# A helical minibinder on a Streptomyces SH3 domain

The binder covered a patch of short strands and loops on a bacterial SH3 domain protein from Streptomyces, a largely polar surface of histidines, lysines and asparagines with some valine and tyrosine alongside. Every structure and effect described here came from computational prediction rather than measurement, and real binding may differ.

Target sequence: MLGRNTKRTLALTGASAALLGAALMSSAPATADTAVVAWTHGKVHAGPALGERVVSHVNNGYSYNGQCWLEGDLVNDKGISNRNWVRLKLNSGGIGYVSAIYLKGNDKGNVPNHC

Starting binder: DVAQDAKNFIKWMRKVGEKKFKSAKLQRKAAAIIAKAEKALASGLSDEELVSEQDKLYDRFEALEKEAKKEQ

A model of the two together, with the target as the first chain:
Amino acid sequence: MLGRNTKRTLALTGASAALLGAALMSSAPATADTAVVAWTHGKVHAGPALGERVVSHVNNGYSYNGQCWLEGDLVNDKGISNRNWVRLKLNSGGIGYVSAIYLKGNDKGNVPNHC
Amino acid sequence: DVAQDAKNFIKWMRKVGEKKFKSAKLQRKAAAIIAKAEKALASGLSDEELVSEQDKLYDRFEALEKEAKKEQ
Repeated sequence: MLGRNTKRTLALTGASAALLGAALMSSAPATADTAVVAWTHGKVHAGPALGERVVSHVNNGYSYNGQCWLEGDLVNDKGISNRNWVRLKLNSGGIGYVSAIYLKGNDKGNVPNHC
Repeated sequence: DVAQDAKNFIKWMRKVGEKKFKSAKLQRKAAAIIAKAEKALASGLSDEELVSEQDKLYDRFEALEKEAKKEQ
């Protein structure tokens, strides 16, 4: 049990020196975000539907934190159709949803986890 | 952050404009959209206001891309 230490302070977490060990850094959490790469510009919505408010955008060639995929509105754009959306952890600190048609990779933007 | 997303959006519009817009008319329209995006970034807008402005400018830029495709 962590006593008075917090994750914000490496000296206070009690595991700072152990974390400098390569073995701990080589462990990937099973639920780690997937880096998704946009192949074009696309809108990020507050939910997996085109009617939901736009809260951000993805830009061609940039990478984002994909948490999981889910089905939502059918999106038909640029000659591609797909019901799959990816939930993103935004750099702004919020959550957003982008249609997988705007992401490189398979029909789920290479995101393995279902929401 | 939202400001970094806006900067990335401006870079993307410049790259696309260099590649897809051949006529002076389309280039001028693209430059106007980019200039508005730069002004919005410099204006001290809240994150929500900046996202809203970005979304409007994206729609205008996408319409311009469609106009460019019709002129091939």

Binder helix 1 lay against the target's His41, Ser56, Asn59, Asn60 and Tyr62. Helix 3 also reached His41, along with the target's Lys43, Val54, Val55, His57 and Lys78. Each mutant was built on the incumbent, meaning the best design up to that point, and compared with it.

## Helix 2 and the acidic side of helix 3

The first mutant had serine in place of binder Lys25, a helix 2 residue with no stable contact to the target. Computed binding was essentially unchanged, and the starting design stayed. The serine made no lasting contact either, as suited a position away from the interface.

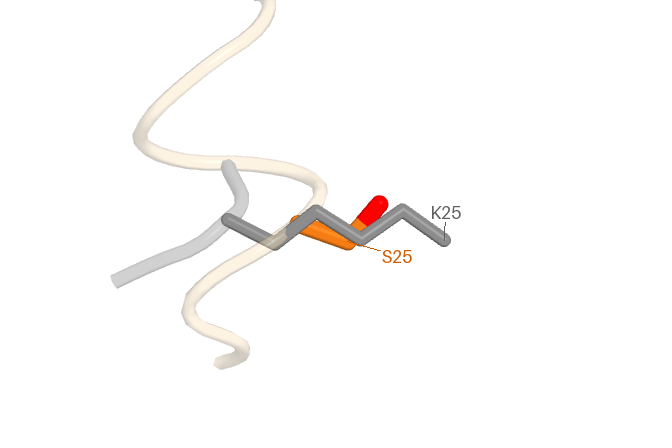
Serine in place of Lys25, with the old side chain gray and the new one orange; target residues, blue in these close-ups, were too distant to be drawn. Here and below, any dashes link polar atoms that lie close in one sampled model; only those that persist from model to model count as bonds in the text.

Next came alanine in place of Glu48 and histidine in place of Asp59. The glutamate had only grazed target Arg53, while the aspartate formed a salt bridge with target Lys43. Computed binding went down sharply, and the binder could no longer be placed reliably. Removing the negative charge opposite Lys43 was the likelier cause, although neither substitution was tested alone.

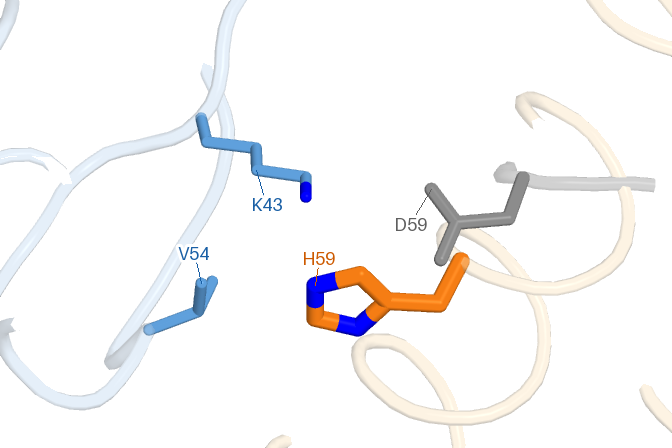
Histidine in place of Asp59, with target Lys43 and Val54.

Asparagine in place of Asp55 was paired with arginine in place of Glu62. Asp55 had sat against the target's Lys43, Val54 and His57, with a salt bridge to the lysine and a hydrogen bond to the histidine. Glu62 had paired with target Lys78, close to the like-charged Asp77. This mutant was predicted to bind far more weakly, with no dependable binding position. Losing both acids while bringing an arginine toward Lys78 plausibly made a poor electrostatic match.

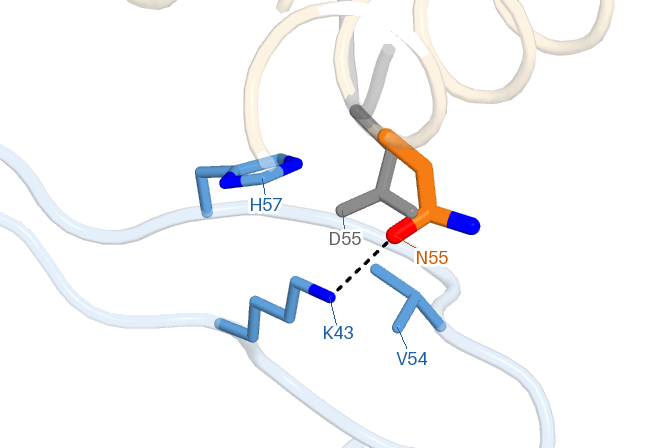
Asparagine in place of Asp55, with target Lys43, Val54 and His57.

Another mutant combined glutamate in place of Asp55, the partner of target Lys43 and His57, with proline in place of Asp5, which had hydrogen-bonded to target Ser56 and, through the backbone, Asn59. The pair was computed to be unfavorable, and the docking became uncertain. Glutamate kept the charge but may have been too long, or proline may have disturbed helix 1.

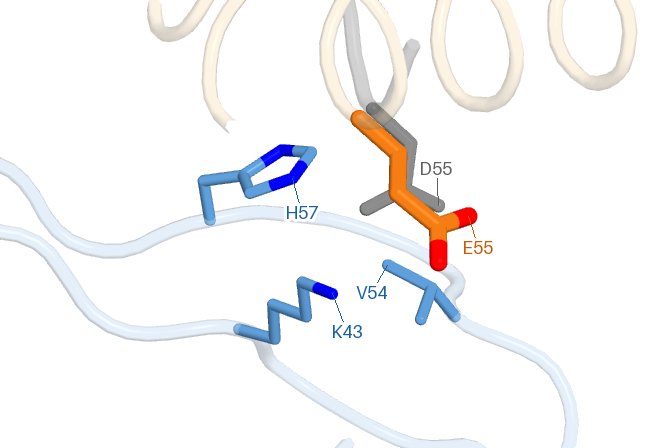
Glutamate in place of Asp55, with target Lys43, Val54 and His57.

Serine in place of Asp55 and aspartate in place of Glu62 then shortened the binder's partners for target Lys43 and Lys78. Computed binding went up by a large margin, and this mutant became the incumbent. Ser55 hydrogen-bonded to Lys43 and gave up the contacts with Val54 and His57, while Asp62 preserved the salt bridge to Lys78. Shorter side chains may have let helix 3 settle more comfortably, but the credit could not be divided between them.

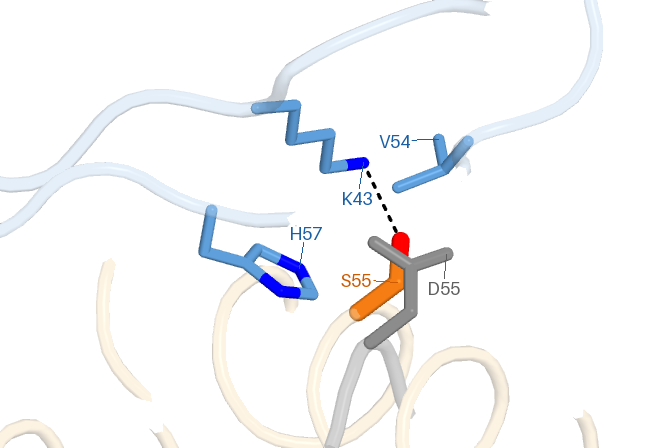
Serine in place of Asp55, with target Lys43, Val54 and His57.

## Contacts along the target's histidines and Asn59

On the Ser55/Asp62 design, methionine went in place of Asn8, which had a backbone hydrogen bond with target Asn59 and both touched and hydrogen-bonded to target Tyr62. The prediction was for much weaker binding. Methionine rested against both residues without the hydrogen bonds. Its long, flexible side chain may have fitted this spot poorly.

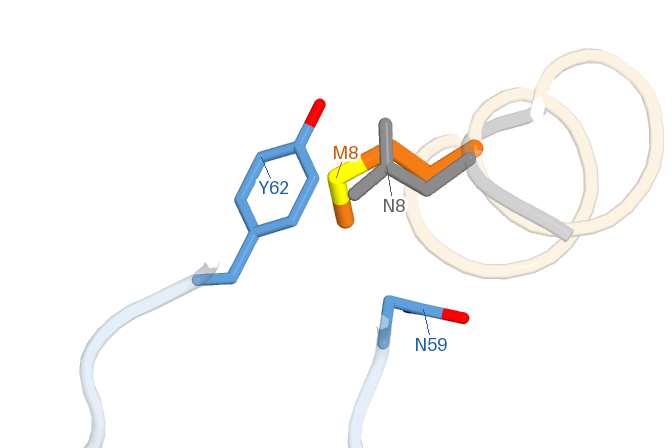
Methionine in place of Asn8, with target Asn59 and Tyr62.

Methionine in place of Tyr58 removed a ring that lay against target His41 and hydrogen-bonded to target Lys78. Computed binding hardly moved, so the incumbent kept its tyrosine. Met58 touched the target's His41 and His57, and binder Asp62 gained a hydrogen bond to His41, which perhaps offset the lost bond to Lys78.

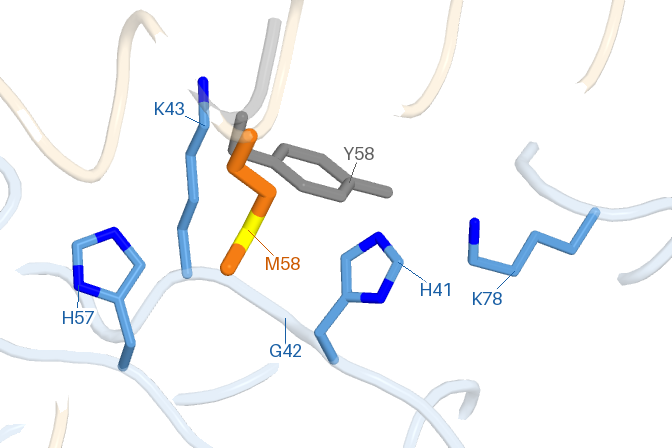
Methionine in place of Tyr58, with target His41, Lys43, His57 and Lys78.

Asparagine in place of Asp5 neutralized a side chain that hydrogen-bonded to target Ser56. Computed binding went down. Asn5 showed a backbone hydrogen bond with target Asn59 instead. Since the two side chains are nearly the same size, charge may have mattered, perhaps because aspartate near the start of a helix complements the helix dipole.

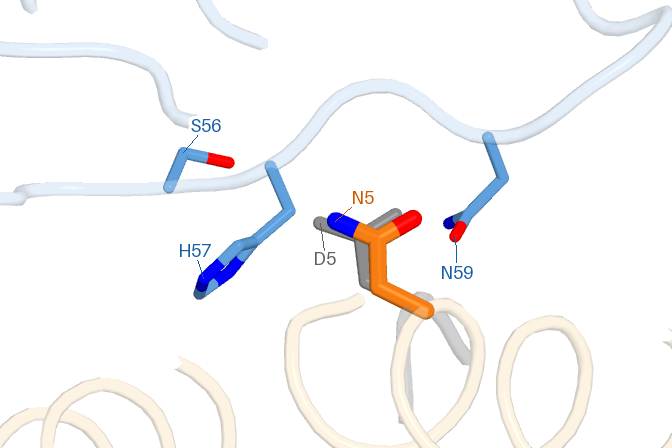
Asparagine in place of Asp5, with target Ser56, His57 and Asn59.

Glutamine in place of Ser55 lengthened the residue that hydrogen-bonded to target Lys43. This was computed to be strongly unfavorable, and no convincing complex emerged. As a single substitution, it suggested that room here was limited, in line with the earlier designs carrying aspartate, asparagine or glutamate at this position.

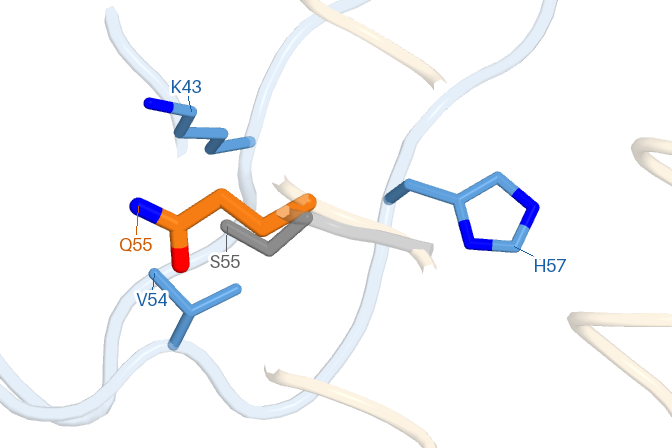
Glutamine in place of Ser55, with target Lys43, Val54 and His57.

One residue along, tyrosine in place of Gln54 exchanged an amide that leaned on target His57 and hydrogen-bonded to it. Predicted binding fell steeply. The tyrosine only brushed His57, so its rigid ring apparently could not reproduce the fit of the flexible glutamine.

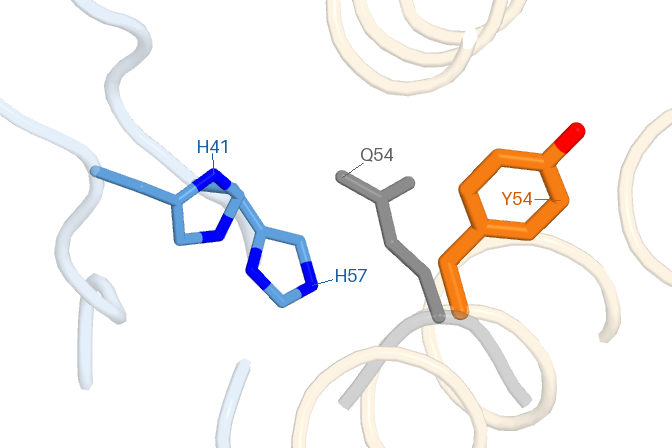
Tyrosine in place of Gln54, with target His41 and His57.

## Helix 1 and the neighborhood of His41

Proline in place of Asn8 changed the residue hydrogen-bonded to target Asn59 and Tyr62. The mutant was predicted to bind more tightly and took over as the incumbent. Pro8 nestled against both residues, and binder Val51 gained a contact with target Ser56. Proline, like methionine, gave up the hydrogen bonds, so shape probably made the difference. Although proline often disrupts helices, its compact ring seemed to suit this site.

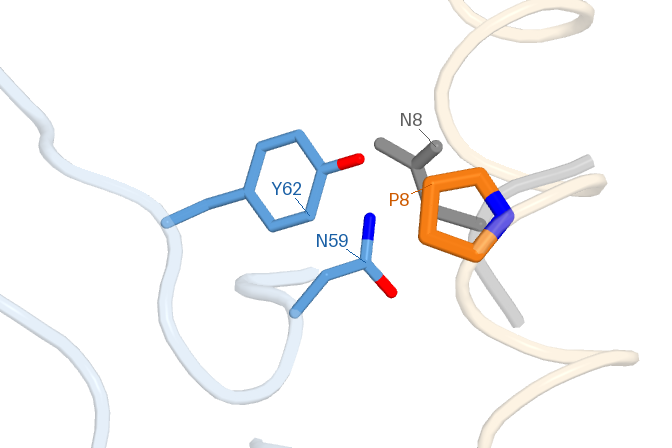
Proline in place of Asn8, with target Asn59 and Tyr62.

With Pro8 carried forward, asparagine in place of Asp5 was combined with methionine in place of Tyr58. Asp5 now had a backbone hydrogen bond with target Asn59, and Tyr58 still met target His41 and Lys78. Computed binding dropped heavily. Asn5 kept its link to Asn59 and added hydrogen bonds to target Ser56 and the His57 backbone. Met58 touched the target's His41, Gly42 and His57, and binder Asp62 bonded to His41. However, the Lys78 bond from position 58 disappeared, as did a backbone hydrogen bond between binder Val51 and His57, hinting that helix 3 had shifted.

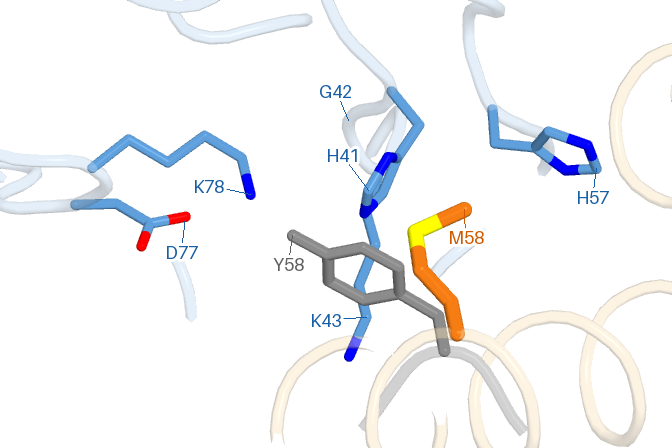
Methionine in place of Tyr58, with target His41, Gly42, His57 and Lys78.

Asparagine in place of Asp5, the neighbor of target Asn59, was also tried with arginine in place of Lys7, which had no persistent target contact. The combination was predicted to bind more weakly. Arg7 stayed clear of the target, and Asn5 again bonded to Ser56, His57 and Asn59. These contacts did not explain the decline, though it agreed with the result for Asn5 alone.

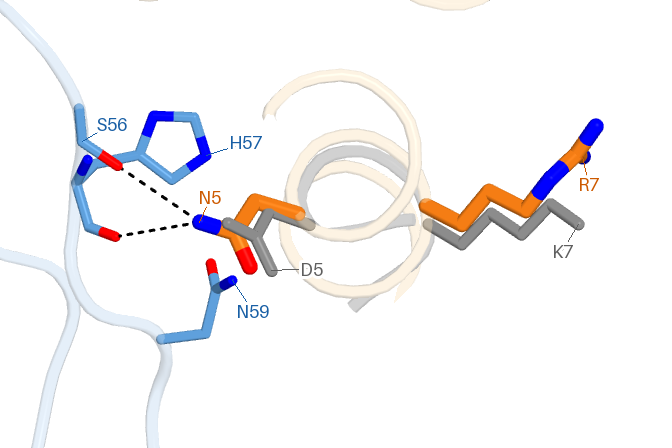
Asparagine in place of Asp5 and arginine in place of Lys7, with target Ser56, His57 and Asn59.

Methionine in place of Tyr58 was then tested by itself on the Pro8 incumbent, again removing the ring beside target His41 and the hydroxyl bonded to Lys78. Computed binding went down a long way. As before, Met58 touched His41 and His57 and binder Asp62 bonded to His41, but binder Val51 lost its backbone hydrogen bond with His57. A substitution that had been neutral alongside Asn8 was thus costly alongside Pro8, possibly because the newer arrangement relied on tyrosine to position helix 3.

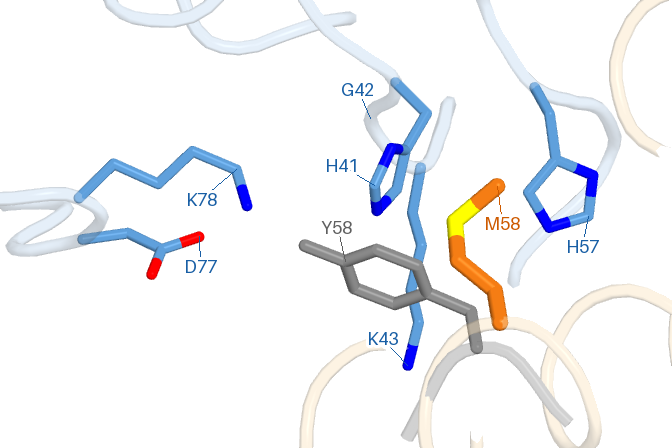
Methionine in place of Tyr58, with target His41, His57, Asp77 and Lys78.

Aspartate in place of Pro8 put a charge where the ring had met target Asn59 and Tyr62. The substitution was computed to be highly unfavorable. Asp8 touched only Tyr62. Binder Tyr58 gained contact with target His57 but lost its bond to Lys78, and binder Val51 lost its contact with Ser56 and its bond with His57. A carboxylate with no positive partner probably sat badly here, with effects reaching helix 3.

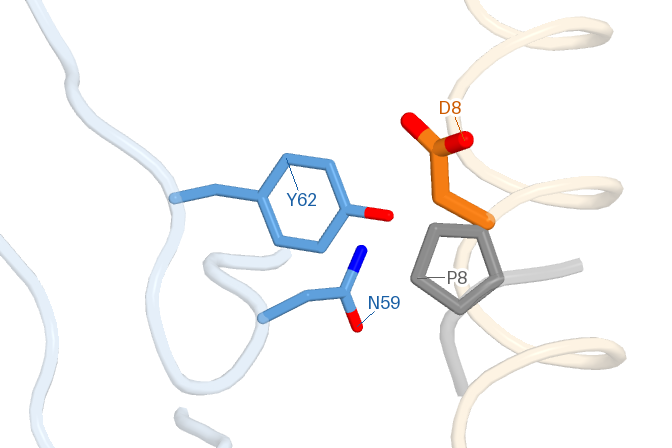
Aspartate in place of Pro8, with target Asn59 and Tyr62.

Asparagine in place of Trp12 shrank a side chain that had lain across target His41 and Asn60. Much weaker binding was predicted. Asn12 hydrogen-bonded to the Asn60 backbone, while binder Ser55 lost its bond to target Lys43. A small polar group was apparently a poor exchange for the broad surface of the indole ring.

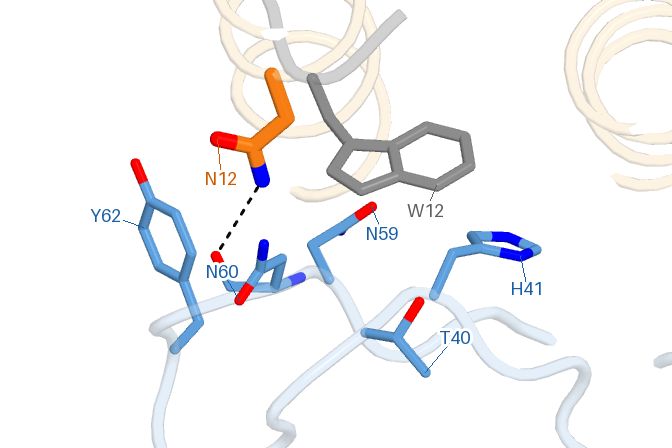
Asparagine in place of Trp12, with target Thr40, His41, Asn59, Asn60 and Tyr62.

Asparagine in place of Asp5 together with methionine in place of Pro8 altered both binder residues facing target Asn59, with Pro8 also touching Tyr62. Computed binding went down markedly. Asn5 bonded to the target's Ser56, His57 and Asn59, and Met8 kept proline's partners. Yet binder Val51 and Tyr58 lost their hydrogen bonds to His57 and Lys78, respectively. Each new residue had already lowered computed binding alone, so both may have contributed.

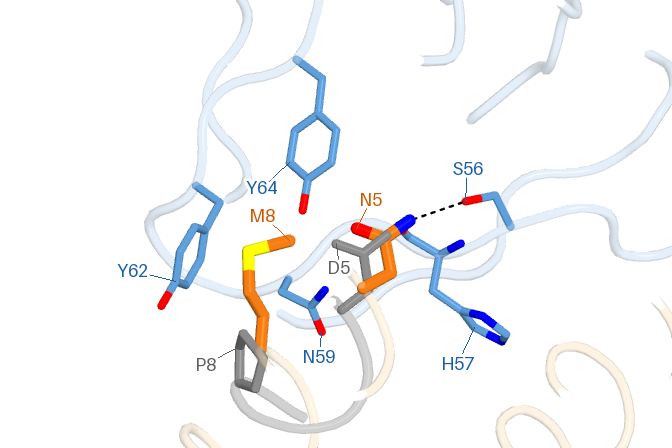
Asparagine in place of Asp5 and methionine in place of Pro8, with target Ser56, His57, Asn59 and Tyr62.

## Positions bordering the interface

Glutamate in place of Ala63 changed a helix 3 residue with no regular target contact. The mutant was predicted to bind more weakly. Glu63 did not engage the target either, so the contacts offered no explanation. Repulsion from the binder's own Asp59 and Asp62 was one possibility.

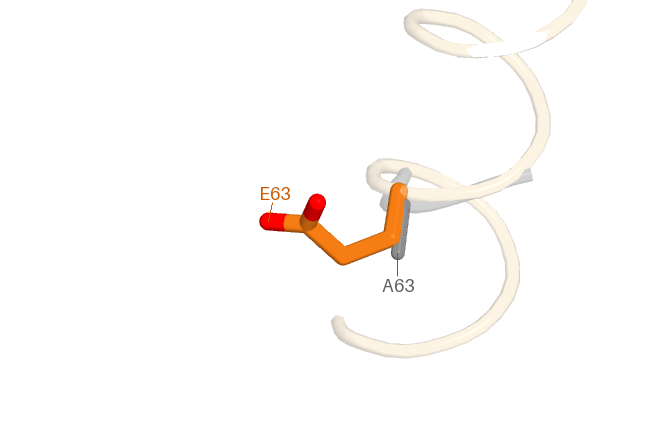
Glutamate in place of Ala63, with no target residue near enough to show.

In helix 1, leucine went in place of Ala6, which likewise had no steady partner on the target. Computed binding declined. Leu6 made no stable target contact, but binder Asp5 lost its backbone hydrogen bond with target Asn59, and binder Gln54 began touching target His41. The extra bulk may have nudged the helices out of position.

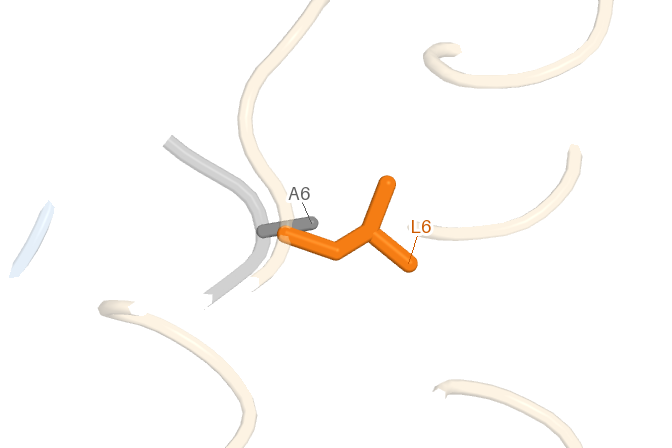
Leucine in place of Ala6, with no target residue within drawing range.

## What this target wants from a binder

The best design overall carried proline in place of Asn8, serine in place of Asp55 and aspartate in place of Glu62. It was predicted to bind far more tightly than the starting design, with a confidently modelled interface.

Final binder: DVAQDAKPFIKWMRKVGEKKFKSAKLQRKAAAIIAKAEKALASGLSDEELVSEQSKLYDRFDALEKEAKKEQ

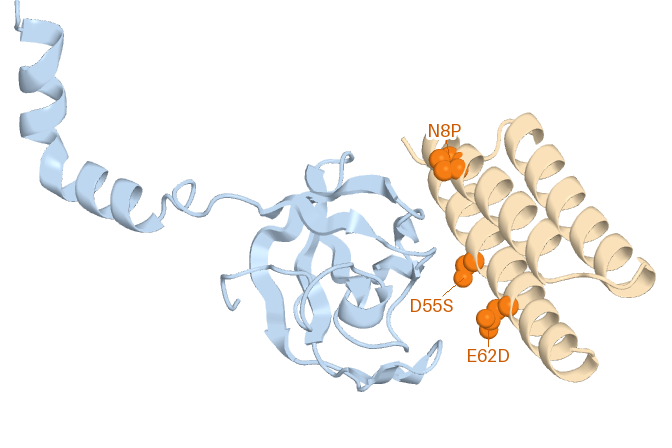
The final complex, with the target pale blue, the binder pale orange and the side chains that differ from the start shown as orange spheres.

The predictions favored aromatic cover over target His41, supplied by binder Phe9, Trp12 and Tyr58, although Phe9 was never varied. Trp12 also reached target Asn60, and Tyr58 hydrogen-bonded to target Lys78. Against the target's Asn59 and Tyr62, they favored a compact proline at binder position 8, with aspartate preferred to asparagine at position 5.

On helix 3, the favored arrangement set binder Val51 against the target strand around Val55 and Ser56, and kept Gln54 on target His57. The target's lysines were met by short polar or acidic side chains: binder Ser55 and Asp59 for Lys43, and Asp62 for Lys78. The evidence for those two acids came only from paired substitutions.

The predictions argued against longer side chains at binder position 55, tyrosine at 54, methionine or aspartate at 8, and giving up the rings at 12 or, once Pro8 was present, 58. They also favored keeping alanine at 6 and 63, even though neither residue held on to the target.